Designing a nanobody against a halobacterial SWIM-type domain

Target, a SWIM-type domain-containing protein from Halobacteria: MAITQSTDVQDDVDGRDRRALREPMVVVQAAPQLYVVYSGEFDRYRVDLEYPPSCECDDWHYRQPDGGCKHARRVLFTIGRREIPDVAGIDPTLPAQRKRMDE

Starting nanobody: QVQLQESGGGLVQPGGSLRLSCAASGRISSDSIMSWFRQAPGKEREFVATASWNGDTTFYADSVQGRFTVSRDNAKNTVYLQMNSLKPEDTAVYYCAIDNIRGRGRDELYWGQGTQVTVSS

Co-folded model of the target and the binder:
């Protein structure tokens, strides 16, 4: 959990980190700077980290949030560009992928 | 369009082995990512394994590392999941997916119908 435990989800940057940490997602690198995030039963989102970064999801398309949508944040956590905080409830796939990408 | 047909599931005792197959029809890009997922009743689908079509990149979920192996036969347009040392927690419907990454939009992600794997005494 981020340092705040807000039940109000509007404009909460920690909310996107929380979702990126806790939701079941798998990150697969498709090419340099290009990742695919599989989430939910049938969802797939391309995350392109070339400048400027982008994602196919509605949150990115309509809001371009500072720090990225949950999918972009999940990619950044997975590849080591964003530090994974010491909080409970992290989707176990995330640290597993992070460990293997370090190898 | 690509169509996927999984097979090879079944009932097996703990410690046993199964090999799942996923046969693809239609055009498959050499850059495609092939993945296996599984879903136990009442749970979210979870990742099992992935490989690029050309085999350059493989990754396995921690729970199956060392027990499962992905392989492919390009001549048969088929990917395999060899599952060894099976445990009751491996019980699930297993799905294969092929993602034609260079395609555009959601229509380039294809899922099979699933094959049931049951590990029980």
């Amino acid at each position: 959990m981020a340092i705040t435990q807000s039940t109000d989800v509007q404009d909460d940057v920690d909310g996107r980190d929380r979702r990126a940490l806790r939701e079941p997602m798998v990150v697969v690198q498709a090419a340099p700077q290009l990742y695919v995030v599989y989430s939910g039963e049938f969802d797939r989102y391309r995350v392109d980290l070339e400048y400027p970064p982008s994602c196919e999801c509605d949150d990115w398309h309509y809001r371009q949030p500072d720090g990225g949508c949950k999918h972009a944040r999940r990619v950044l956590f997975t590849i080591g560009r964003r530090e994974i905080p010491d909080v409970a409830g992290i989707d176990p796939t995330l640290p597993a992928q992070r460990k293997r990408m370090d190898e | 369009q690509v169509q996927l047909q999984e097979s090879g599931g079944g009932l097996v005792q703990p410690g046993g082995s199964l090999r799942l197959s996923c046969a693809a029809s239609g055009r498959i890009s050499s850059d495609s990512i092939m993945s296996w997922f599984r879903q136990a009743p009442g749970k979210e689908r979870e990742f099992v394994a992935t490989a690029s079509w050309n085999g350059d990149t493989t990754f396995y979920a921690d729970s199956v590392q060392g027990r499962f192996t992905v392989s492919r036969d390009n001549a048969k347009n088929t990917v395999y999941l060899q599952m060894n040392s099976l445990k009751p927690e491996d019980t699930a419907v297993y799905y294969c997916a092929i993602d034609n990454i260079r395609g555009r939009g959601r229509d380039e992600l294809y899922w099979g119908q699933g094959t049931q794997v049951t590990v029980s005494s």

The site centres on target strands bearing nonpolar residues (Val28, Ala30, Leu34, Val36), Tyr38 and charged residues (Arg44, Arg46, Asp48), flanked by loops and a helical stretch around Arg100. All structures and binding effects here come from computation, not laboratory measurement.

Numbering is sequential along each chain, and residues are the nanobody's unless marked as the target's. Each trial modifies the current lead, the best design so far, and is judged against it.

1. Does replacing framework-adjacent Phe59 with Tyr, in CDR2, compromise binding? Prediction: yes. Phe59 rests against target Gln97 and Arg100, whereas the variant cannot be placed reliably. The added hydroxyl may be hard to accommodate against this helix. Phe59 stays.

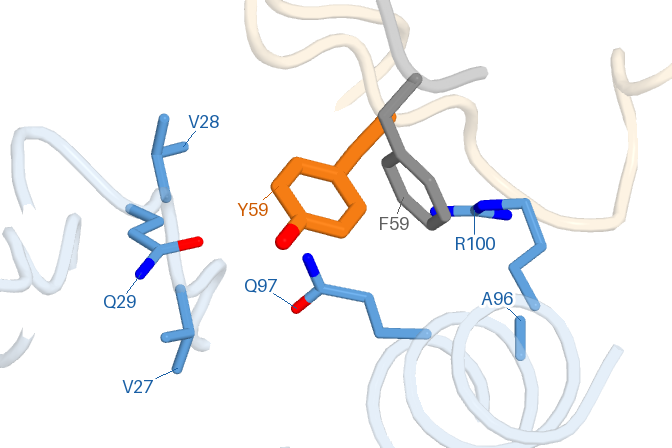
Phe59 to Tyr near target Gln97 and Arg100, with the old side chain gray, the new one orange and target residues blue. These views use one predicted model apiece and draw its polar contacts as dashes; the discussion ignores those that don't recur across predictions.

2. What is the effect, of Asp99 to Gln, Gly105 to Ala and Arg106 to Lys, all in CDR3? Prediction: negative. Asp99 forms a salt bridge with target Arg44 and a hydrogen bond with target Tyr38, while the other two only graze the surface. The variant has no dependable binding position. Losing the charge is a plausible but unisolated cause, and all three replacements are dropped.

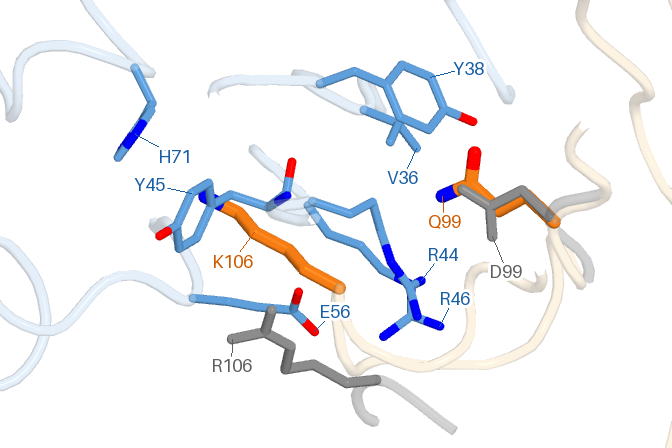
Asp99 to Gln and Arg106 to Lys, overlaid on the earlier pose, near target Tyr38, Arg44 and Arg46.

3. How do Ser29 to Tyr and Asp31 to Ser in CDR1, with Gly103 to Arg in CDR3, alter recognition? Prediction: recognition improves. Gly103 offers only a backbone hydrogen bond to target Arg46. Arg103 keeps it, bridges to the target's acidic Asp48 and Glu50, bonds to its Pro32 backbone and lies against its Leu34. Ser31 brushes target Ala30 and Ala31, while position 29 still makes no lasting contact.

The nanobody shifts, pairing Trp53's backbone with that of target Gln29 and extending Ile33's contacts, while Phe37, Phe47 and Phe59 lose some packing. Credit cannot be divided among the replacements, and all three enter the current lead.

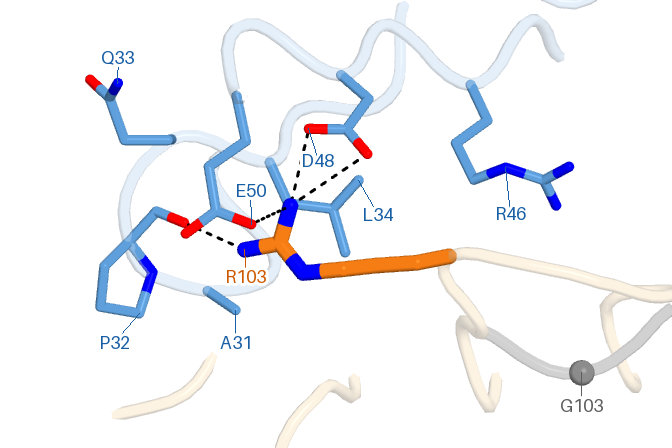
Gly103 to Arg, with the old binder overlaid on the new pose, near target Pro32, Asp48 and Glu50.

4. Can you explain how Ser52 to Trp, in CDR2, affects recognition? Prediction: recognition suffers. Ser52 sits against target Gln29, and Trp also reaches target Ala30. However, Ile33 loses target Gln29 and Val36, and Thr50 loses target Val28. The large ring probably displaces its neighbours, so Ser52 remains.

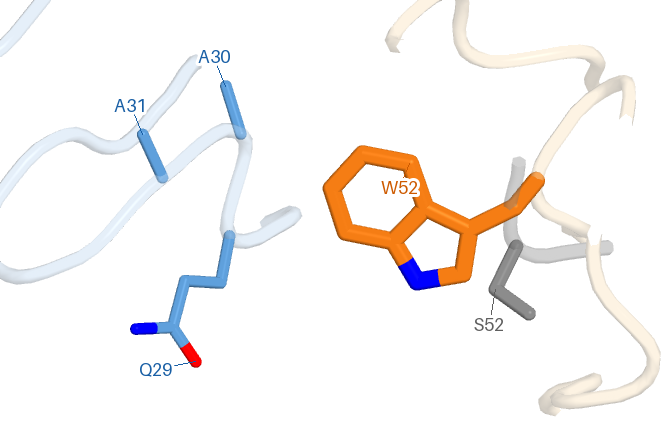
Ser52 to Trp, with the old binder overlaid on the new pose, beside target Gln29 and Ala30.

5. Does Ile33 to Met, in CDR1, compromise binding? Prediction: it does. Ile33 nestles among target Val28, Gln29, Ala30, Val36 and Tyr38, of which Met retains only Val28. Phe37 and Phe47 regain packing, but Trp53 loses its backbone pairing. A flexible, unbranched chain seems a poorer fit, and Ile33 is retained.

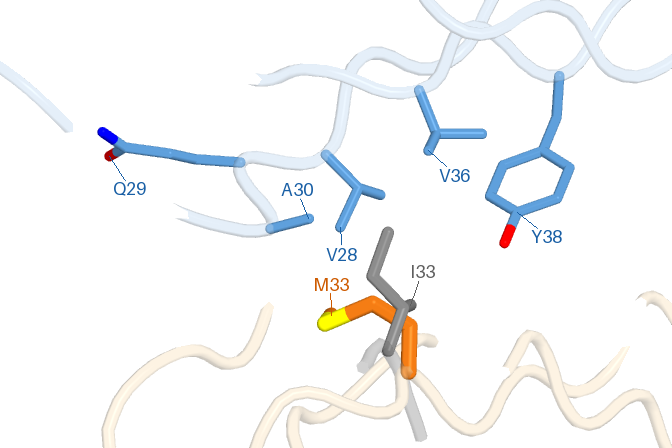
Ile33 to Met by target Val28, Gln29, Ala30, Val36 and Tyr38.

6. What does Arg102 to Pro, in CDR3, do to binding? Prediction: positive. Both residues hydrogen-bond to target Arg46 through their backbone. Elsewhere, Thr50's packing and hydrogen bonds from Gln65 and Asp99 disappear, so contacts do not explain the gain. Proline may stiffen the loop or remove an unhelpful positive charge. It joins the current lead.

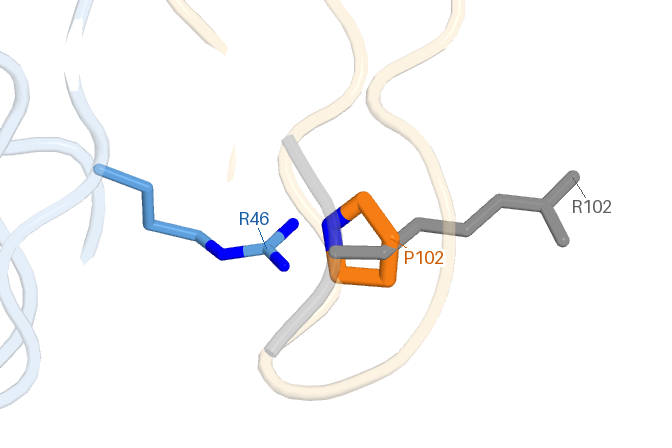
Arg102 to Pro beside target Arg46.

7. How is recognition altered by Ser52 to Phe, Pro102 to Arg and Asp107 to Val? Prediction: it worsens sharply. Phe52 only skims target Gln29, Arg102 keeps the backbone bond, and Val107 in CDR3 forfeits salt bridges to target Arg44 and Arg46. Trp53's backbone pairing goes too. Bulk at 52 and the loss of proline echo earlier trials, but their shares are unknown. None is kept.

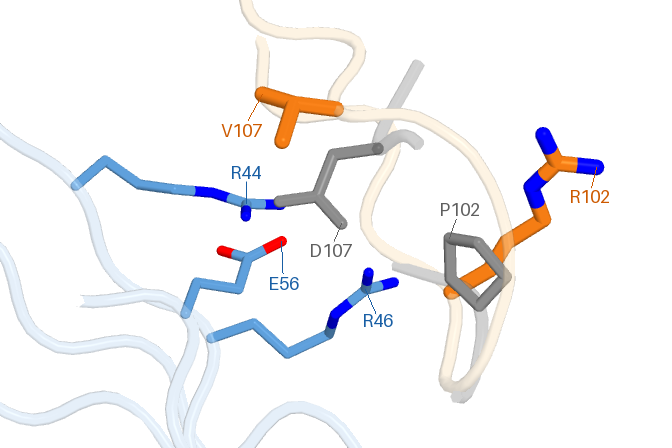
Asp107 to Val and Pro102 to Arg near target Arg44, Arg46 and Glu56.

8. Could you help me understand how Asp107 to Ser affects recognition? Prediction: recognition improves. Asp107 bridges to target Arg44 and Arg46 but also lies near the like-charged target Glu56. Ser touches all three only lightly. Asp99 recovers its hydrogen bond to target Tyr38, and Thr58's backbone gains one to target Arg100. Relieving repulsion may outweigh the lost bridges; Val also removed the charge, but its companions could have masked any benefit. Ser107 is carried forward.

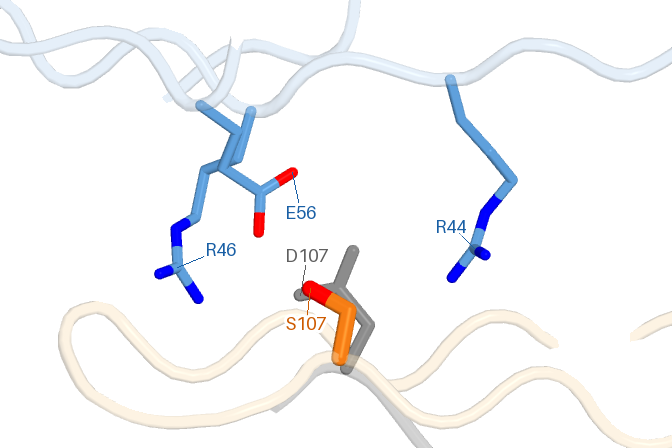
Asp107 to Ser near target Arg44, Arg46 and Glu56.

9. Does Thr57 to Ser, in CDR2, compromise binding? Prediction: no, binding is essentially intact. Thr57 just grazes target Met101, and Ser makes no persistent contact, suggesting that the methyl group contributes little. The current lead keeps Thr57.

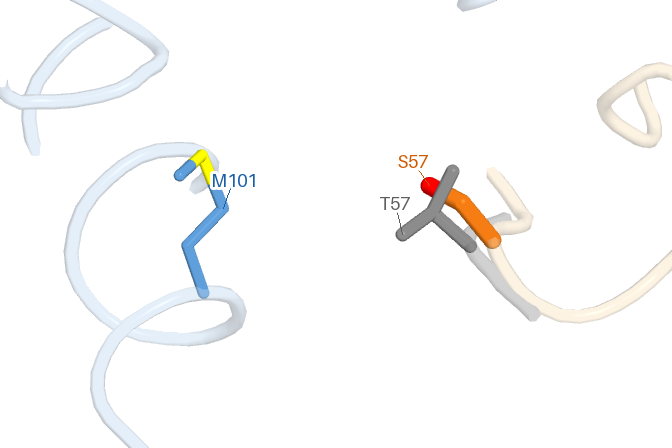
Thr57 to Ser near target Met101.

10. What, briefly, is the effect of Thr50 to Leu in CDR2, with Ile101 to Thr and Gly105 to Leu in CDR3? Prediction: strongly negative. Leu50 turns a light touch into packing on target Val28 and Tyr38. But Ile101's packing against target Ala30, Leu34, Val36 and Arg46 shrinks to a backbone bond with Thr, and Leu105 loses glycine's backbone bond to target Arg46. Despite new contacts elsewhere, Ile33, Ser52 and Trp53 lose interactions with target Gln29. Polar Thr probably suits the greasy patch poorly, though no replacement is isolated. All are discarded.

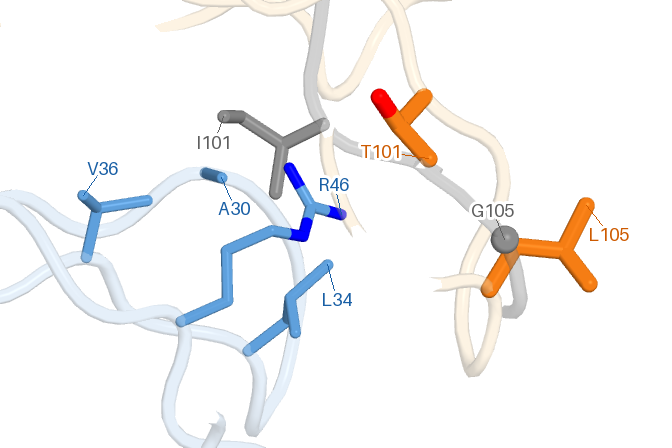
Ile101 to Thr and Gly105 to Leu near target Ala30, Leu34, Val36 and Arg46.

11. How does Asn100 to Gln, in CDR3, alter recognition? Prediction: recognition is about the same. Neither amide steadily engages the target, so the extra length presumably matters little. Asn100 stays.

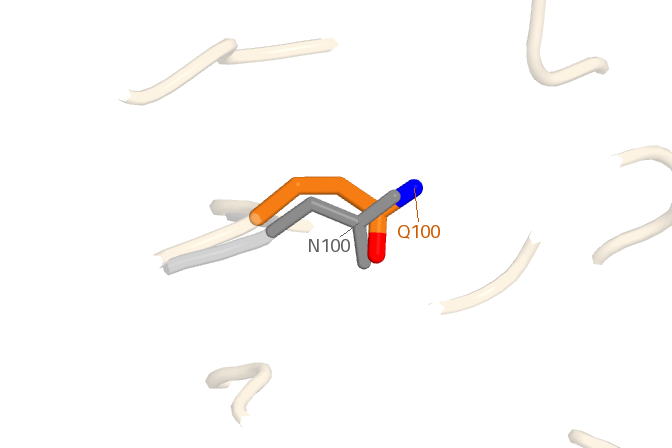
Asn100 to Gln, with no target residue close enough to draw.

12. Can you explain the effect of Ile33 to Leu on recognition? Prediction: recognition suffers badly. Leu keeps most of Ile's partners but loses target Gln29, and Asp99's bond to target Tyr38 breaks. These modest changes hardly explain so large a drop. Together with the Met result, it suggests that Ile's shape, branched next to the backbone, matters beyond hydrophobicity. Ile33 remains.

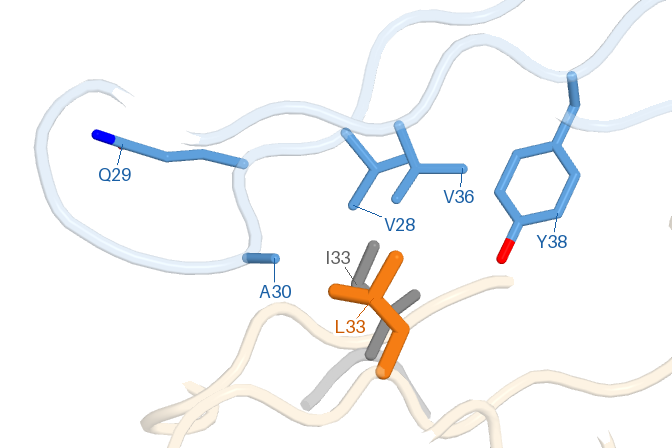
Ile33 to Leu by target Val28, Gln29, Ala30, Val36 and Tyr38.

13. Do Ile33 to Lys, Ser107 to Val and Leu109 to Val compromise binding? Prediction: yes, severely. No trustworthy complex emerges. Lys puts a charge where Ile fills a largely nonpolar patch, the replacement at 107 affects only light contacts, and Val shortens the CDR3 leucine lying against target Arg44. Lys33 is a likely suspect, but the effects are inseparable. The current lead is unchanged.

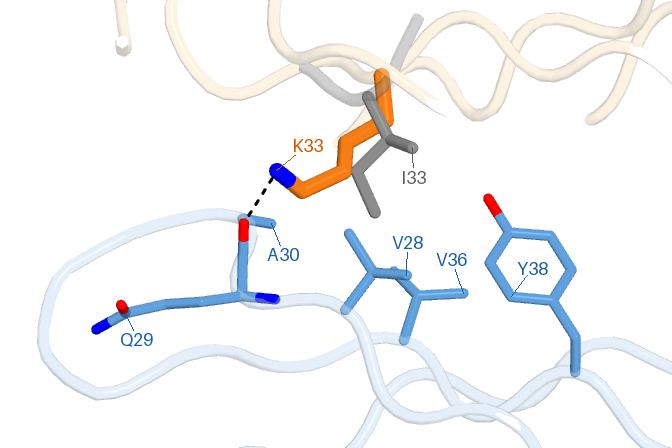
Ile33 to Lys by target Val28, Ala30, Val36 and Tyr38.

14. What is the effect, briefly, of returning Ser31 to Asp? Prediction: strongly negative. Ser31 brushes target Ala30, Ala31 and Leu34, and with Asp the docking becomes uncertain. The starting design tolerates Asp31, but the shifted pose may bring its charge too near this nonpolar surface. Ser31 is kept.

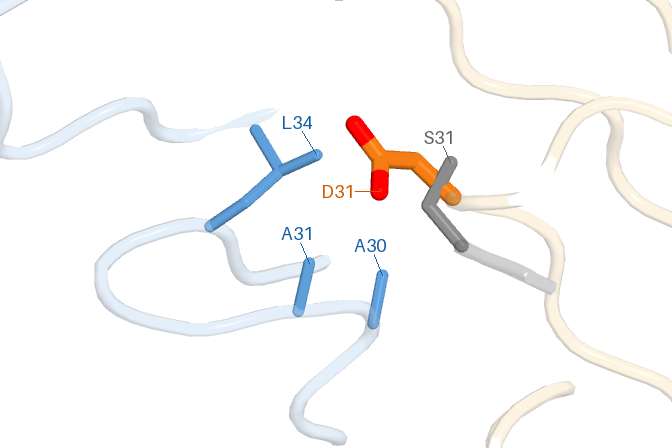
Ser31 to Asp near target Ala30, Ala31 and Leu34.

15. How do Asp99 to Phe, Arg103 to Asp and Arg106 to Ile alter recognition? Prediction: it worsens greatly. The variant finds no convincing fit. Phe cannot reproduce Asp99's salt bridge to target Arg44, and Asp103 would likely repel Arg103's partners, target Asp48 and Glu50. Arg106 has no stable contact to lose. Either charge change could be responsible, and none of the three is adopted.

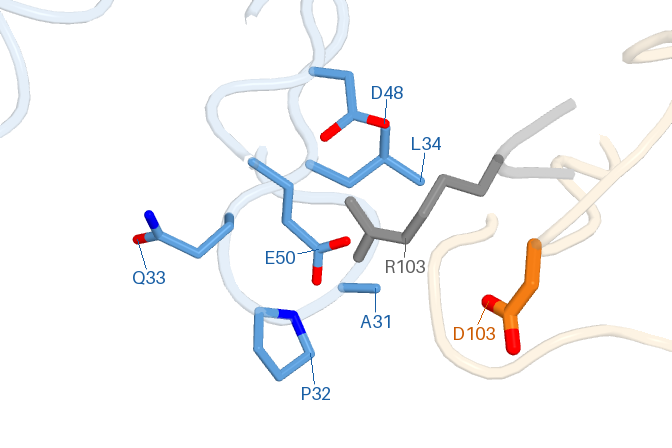
Arg103 to Asp, overlaid on the earlier pose, near target Asp48 and Glu50.

16. Could you help me understand how Arg106 to Pro affects recognition? Prediction: it looks essentially the same. Neither residue holds a contact with the target, and the loop apparently accommodates proline. Arg106 stays.

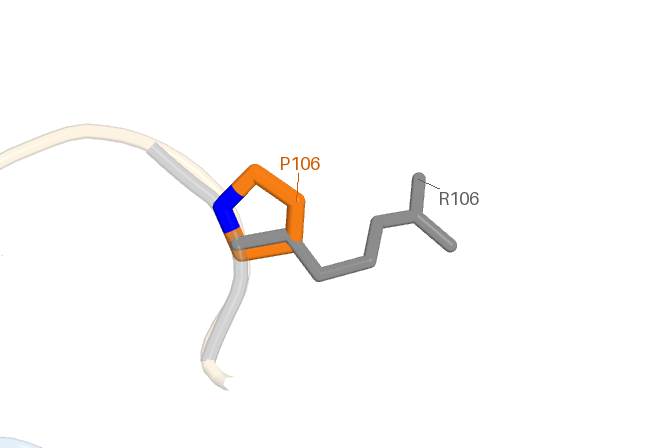
Arg106 to Pro, with no target residue close enough to draw.

The best design is the lead from trial 8, carrying Tyr29, Ser31, Pro102, Arg103 and Ser107. It is predicted to bind far better than the start, with moderate confidence in its modelled interface.

Final nanobody: QVQLQESGGGLVQPGGSLRLSCAASGRIYSSSIMSWFRQAPGKEREFVATASWNGDTTFYADSVQGRFTVSRDNAKNTVYLQMNSLKPEDTAVYYCAIDNIPRRGRSELYWGQGTQVTVSS

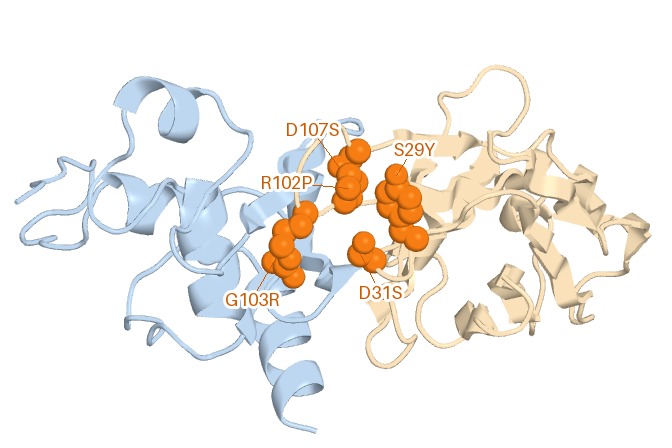
The whole final complex, with the target pale blue, the nanobody pale orange and side chains that differ from the start as orange spheres.

For this target, the predictions favor branched hydrophobic residues on the strand surface: Ile specifically at 33, and probably at 101. Small serines suit 31 and 52, with Trp53 paired to the backbone of target Gln29, and Phe is preferred to Tyr at 59 against the helix. In CDR3, the favored arrangement has Asp99 facing target Arg44, Arg103 facing target Asp48 and Glu50, Pro102 and Gly105 offering their backbones to target Arg46, and neutral Ser107 near target Glu56. Positions 57, 100 and 106 tolerate the single replacements tried. The predictions argue against reshaping Ile33, adding bulk at 52, placing Asp at 31 or 107 and, less certainly, disturbing the charge pairs at 99 and 103.